The target is thioredoxin from the Terrabacteria group.

Target sequence: MAVEVREINGEELDQLVKQGKVLVDFYSKTCGPCKMLGFVLKDVAKSVGGVEIVTVDFDANKEAVEKYGVESYPTMIVFNDGQEVTRVKGLQQKPKIINMIG

Starting minibinder sequence: SVEDMSEEEQIDLMMKLHPLIERVLDKTIDGMTVRDYLRKKGAAGVFGVAEDEKDDDVSISEAVNIMLEVYRAVIQ

This is the structural model for those sequences.
Amino acid sequence: MAVEVREINGEELDQLVKQGKVLVDFYSKTCGPCKMLGFVLKDVAKSVGGVEIVTVDFDANKEAVEKYGVESYPTMIVFNDGQEVTRVKGLQQKPKIINMIG
Amino acid sequence: SVEDMSEEEQIDLMMKLHPLIERVLDKTIDGMTVRDYLRKKGAAGVFGVAEDEKDDDVSISEAVNIMLEVYRAVIQ
Repeated sequence: MAVEVREINGEELDQLVKQGKVLVDFYSKTCGPCKMLGFVLKDVAKSVGGVEIVTVDFDANKEAVEKYGVESYPTMIVFNDGQEVTRVKGLQQKPKIINMIG
Repeated sequence: SVEDMSEEEQIDLMMKLHPLIERVLDKTIDGMTVRDYLRKKGAAGVFGVAEDEKDDDVSISEAVNIMLEVYRAVIQ
């Protein structure tokens, strides 16, 4: 079943990652590579299921940025049942992202 | 044509064109900077130079077509 990419804040992220599989994209509104990754994630969402795909604004959620140790944007992190499985910095293409989701 | 390409192919082309166009944002086409042209066309977001939402309101195929226009006009 296709999923939709949605934006959440850091407090919502803290709750969301406790259960299930989550891919979070920390982004900035003035970041060109982040915009390009947004296009890629929307395409990924059409062909995956069983995962929550969310974005968090790096500049608006500094507490979450610090808590999750995010150093740059874009950064994607995959959580499974509250545990970080992997993270990657920078723009990635669809095959890599699908592999990260597993 | 861009519309005949898969989304994956469009994204790949966008990523190849992006660094080339980024280098010429301050060059001009008919008295308008590439930066301002991208804003006018709604494709400024992928270059981080959008000033409001209308500057960043295109689909991926539209963004790629606009980037090709700039490439042909300034680089090629």

All structures and outcomes described here were predicted by computation, and none was measured in an experiment.

The first design carried D12→L, in helix 1 of the binder, and was a predicted loss against the start. The aspartate had only grazed target Q93, yet with leucine the binder could not be placed with confidence. So light a contact hardly explains the result, although this edge of the interface may prefer a polar side chain. The starting design remained the current lead.

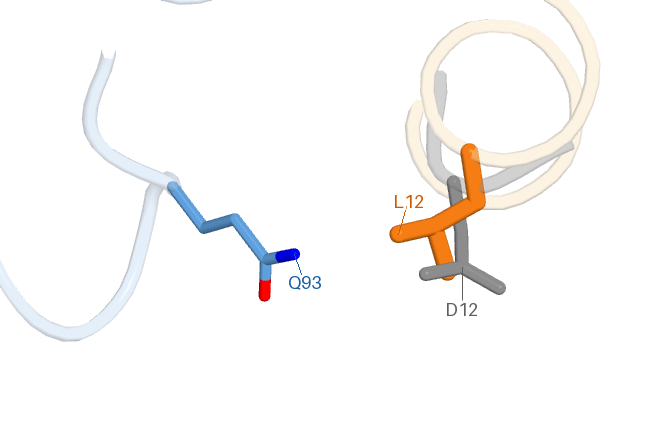
Binder mutation D12→L beside target Q93, with the old side chain in gray, the new one in orange and the target residue in blue. In every panel, a dashed line is a polar contact in that particular model; some don't hold up in repeat predictions, and the text doesn't count them.

With I60→L, in helix 4, the modelled interface improved. Both side chains rested against target F39, an aromatic ring well suited to a hydrophobic partner. Leucine branches farther from the backbone, so it may have fitted the ring better or sat more comfortably in the helix. This design became the current lead.

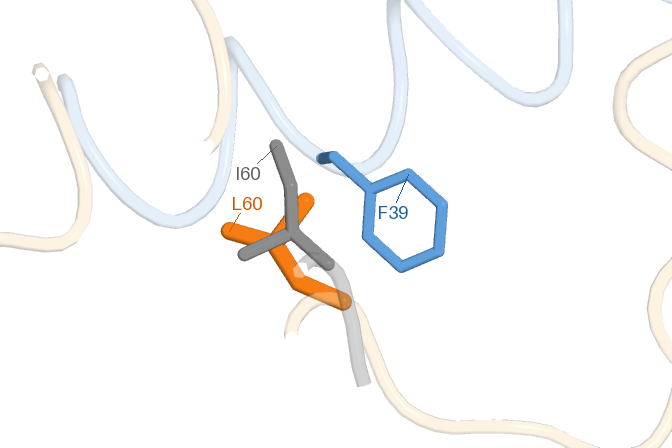
Binder mutation I60→L with target F39.

The loop mutation D56→I was computed to be unfavorable. Aspartate had lain against target K35 and formed a salt bridge with it, whereas isoleucine made only a backbone hydrogen bond to that lysine. The hydrogen bond probably could not make up for the missing charge pair, and D56 was kept.

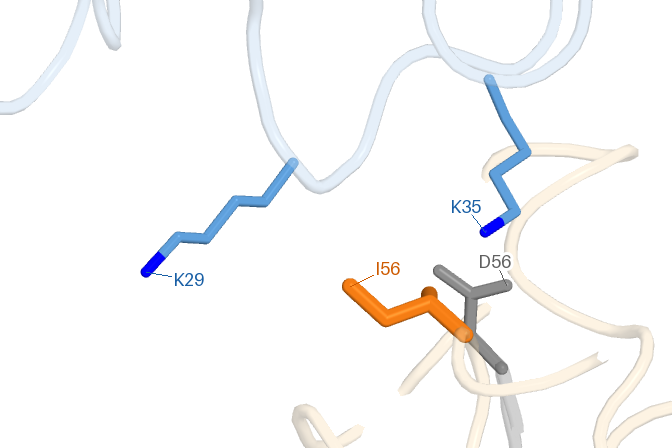
Binder mutation D56→I, shown with target K29 and K35.

I11→R, in helix 1, brought a large predicted loss. Isoleucine had sat against target V40 and D43, and the arginine variant had no reliable bound arrangement. Arginine might in principle pair with D43, but a long, charged side chain is probably a poor replacement for compact hydrophobic packing beside V40. The current lead was unchanged.

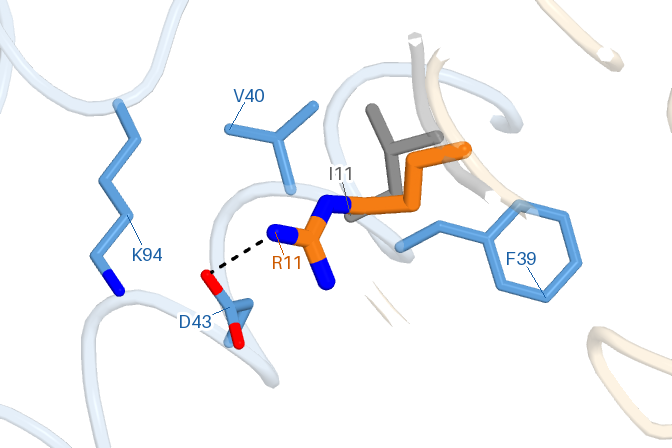
Binder mutation I11→R among target F39, V40, D43 and K94.

The design with S59→W, in the loop before helix 4, was far inferior by the score and was dropped. Serine had just brushed target F39, and with tryptophan the position of the binder became uncertain. A nearby aromatic ring does not guarantee room for another, and the bulky indole may have crowded the interface or distorted the loop.

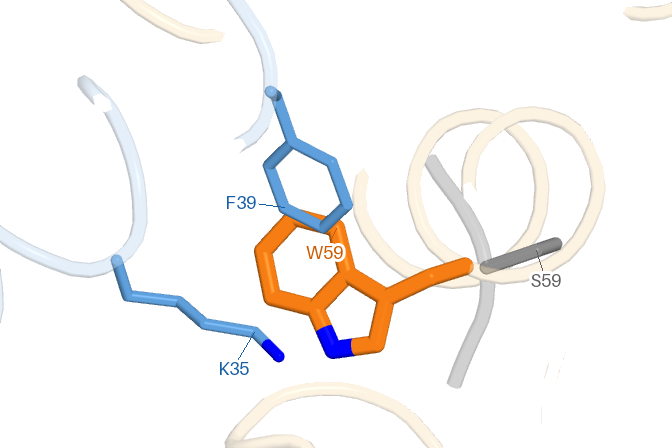
Binder mutation S59→W, with the variant laid onto the earlier design's pose and target K35 and F39 drawn.

One residue earlier in that loop, V58→A gave a predicted gain. Alanine, like valine, made only glancing contact with target F39, but elsewhere binder V46 now packed against that ring. The benefit may therefore have been indirect, with the smaller side chain letting helix 3 settle against the target. A58 joined L60 in the current lead.

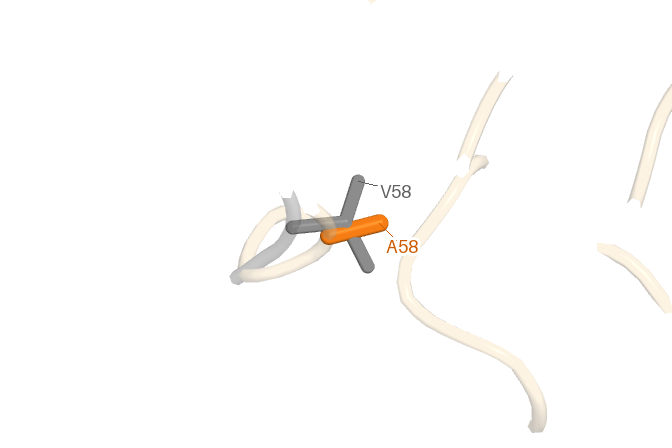
Binder mutation V58→A, with no target residue near enough to be drawn.

After E8→D, in helix 1, the modelled interaction got stronger, and the mutation was carried forward. Either acid formed a salt bridge with target K94 while lying near the like charge of target D43. Binder I11 also lost a contact with target F39, so the contacts offer no clear reason for the gain. Possibly the shorter side chain held its charge in a better position between the lysine and the aspartate.

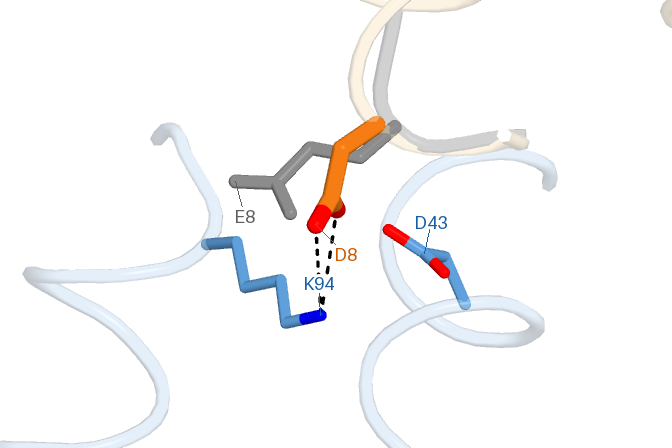
Binder mutation E8→D with target D43 and K94.

F47→L, in helix 3, made the modelled interface deteriorate sharply. Phenylalanine had scarcely reached target G32, and leucine made no lasting contact with the target. Meanwhile binder M15 left target M36 and picked up Q93. This shift suggests that the ring helped support the binder's own structure behind the binding face. F47 stayed.

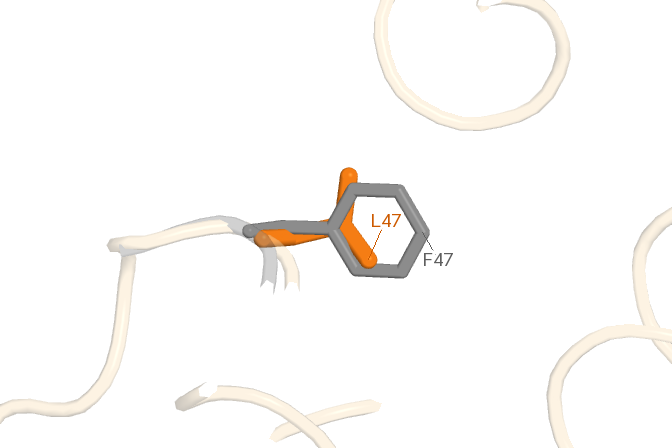
Binder mutation F47→L, with no target residue within drawing range.

G45→W, also in helix 3, was computed to be strongly unfavorable and was set aside. Glycine had skimmed target C31, G32 and K35, and no trustworthy complex emerged with tryptophan. Where the binder's backbone passes this near the target, there is probably too little space for a large side chain.

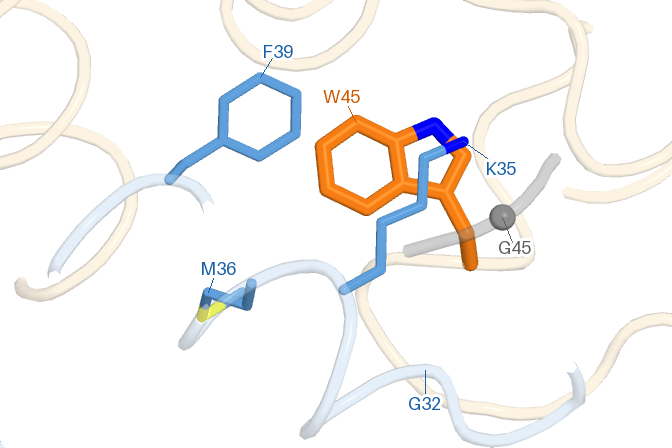
Binder mutation G45→W alongside target G32, K35, M36 and F39.

Back in helix 1, H18→R was inferior by the score to the current lead. Arginine leaned on target M36 as histidine had, while binder I11 gained contact with target F39 and binder M15 with target Q93. These additions do not account for a loss. The compact histidine ring, which was retained, may suit the methionine better than a flexible, charged chain does.

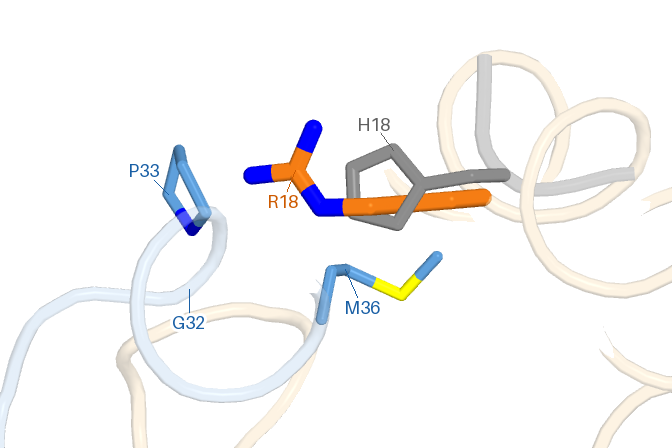
Binder mutation H18→R near target G32, P33 and M36.

The modelled interaction got weaker with M67→L, in helix 4. Neither residue held a consistent contact with the target, but binder M15 again traded target M36 for Q93, as it had with F47→L. A change in the binder's internal packing may have been passed on to helix 1. The mutation was not kept.

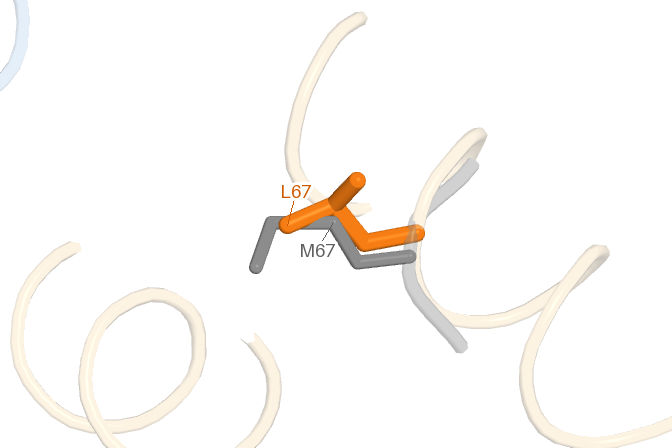
Binder mutation M67→L, too far from the target for any of its residues to be drawn.

The charge reversal E7→R, in helix 1, produced a large predicted loss. Glutamate had packed against target D43 and K46, forming a salt bridge with K46 despite the nearby negative charge of D43. Arginine touched the same residues but paired with D43 and faced a like charge in K46. The two arrangements look equivalent on paper, so the local geometry presumably favored pairing with the lysine. The current lead kept E7.

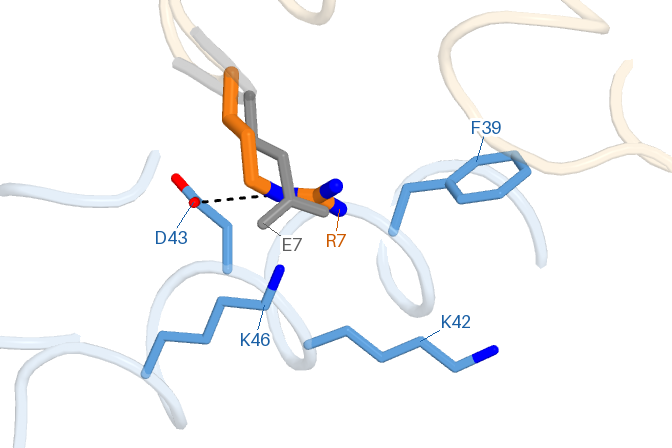
Binder mutation E7→R with target F39, K42, D43 and K46.

L20→E, farther along helix 1, proved far inferior by the score and was discarded. Leucine had made no persistent contact with the target, yet the glutamate variant could not be positioned reliably. No lost interface contact explains this, but a charge in place of a hydrophobic side chain could have disturbed the packing between the binder's helices.

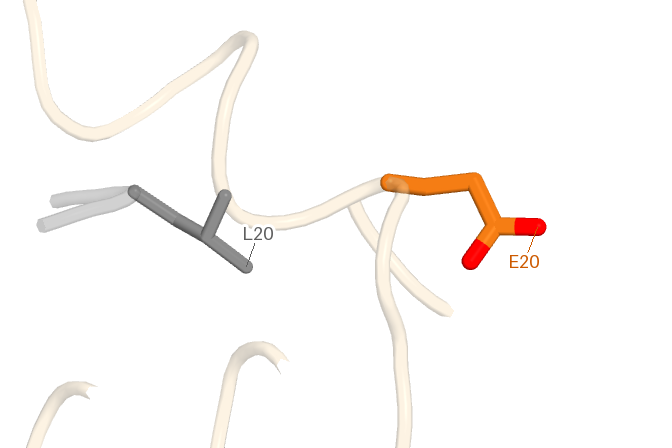
Binder mutation L20→E, with the variant laid onto the earlier design's pose and no target residue close enough to draw.

M15→F, in the middle of helix 1, was computed to be favorable. Methionine had contacted target M36 and L91, and phenylalanine kept both while also reaching V40 and Q93. The broad, rigid ring seems to have covered this largely hydrophobic patch more fully, spanning the target helix and the neighboring loop. The design became the current lead.

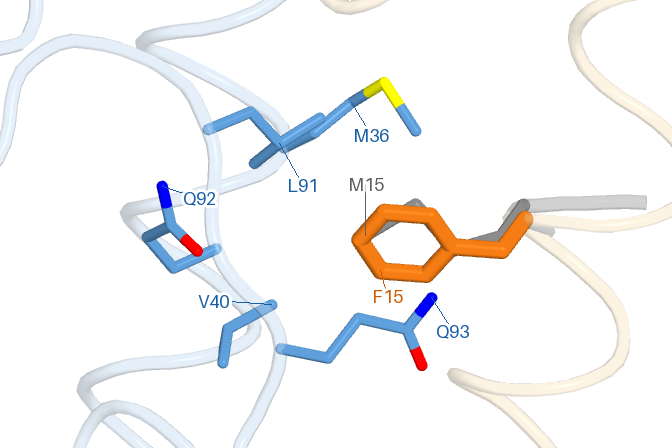
Binder mutation M15→F among target M36, V40, L91, Q92 and Q93.

One helical turn away, I11→M made the modelled interaction much weaker. Methionine preserved the packing against target V40 and D43 and added F39, so a wider reach was no guarantee of a better fit. Since arginine had also fared badly here, the position appears to favor the compact, branched shape of isoleucine over long, flexible chains, whether charged or not. I11 was retained.

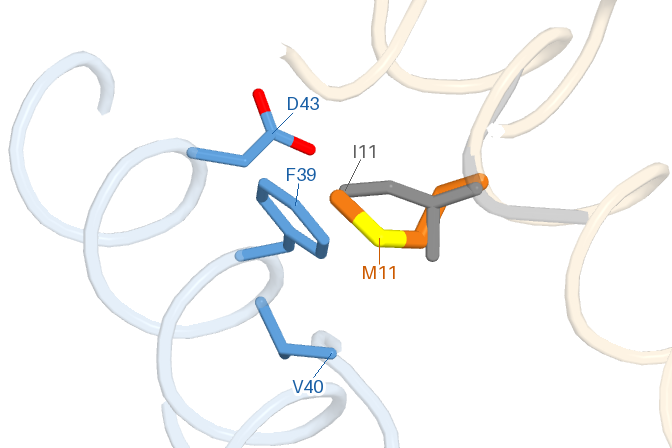
Binder mutation I11→M with target F39, V40 and D43.

With M14→Q, in the same helix, the modelled interface deteriorated markedly. Methionine had lain against both target M36 and F39, while glutamine kept only M36. The two side chains are similar in length, so the likely cost was a polar amide on a hydrophobic surface, together with the lost contact to the ring. The current lead kept M14.

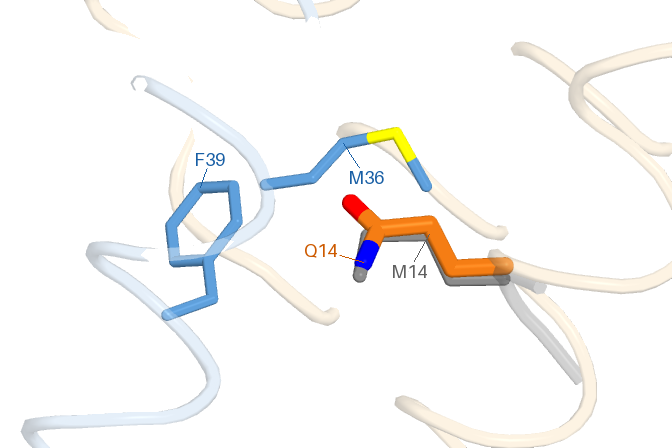
Binder mutation M14→Q beside target M36 and F39.

The best design overall carried E8→D + M15→F + V58→A + I60→L. It was far superior to the start by the score, and its interface was predicted with confidence.

Final sequence: SVEDMSEDEQIDLMFKLHPLIERVLDKTIDGMTVRDYLRKKGAAGVFGVAEDEKDDDASLSEAVNIMLEVYRAVIQ

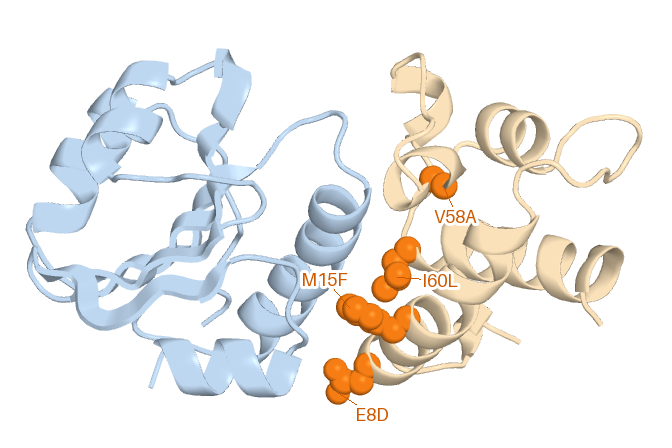
The whole final complex, with the target in pale blue, the binder in pale orange and the side chains that differ from the start as orange spheres.

Against this target, the predictions favor a binder that covers the hydrophobic surface of M36, F39, V40 and L91 with side chains of well-matched shape. On binder helix 1, that means a branched isoleucine at 11, a nonpolar methionine at 14, an aromatic phenylalanine at 15 and histidine in preference to arginine at 18. Binder V46, which was not varied, adds packing against target K35, M36 and F39, and leucine at binder position 60 suits target F39. Around this patch, the predictions favor acids facing the target's lysines: binder E7 with K46, the shorter acid D8 with K94, and D56 with K35.

They also favor small residues at binder positions 45, 58 and 59, and keeping D12, L20, F47 and M67, which mattered despite little or no contact with the target. The changes they disfavor are tryptophan at 45 or 59, long flexible chains at 11, polar groups in place of the central hydrophobic residues, and removal or reversal of the charges that pair with the target's lysines.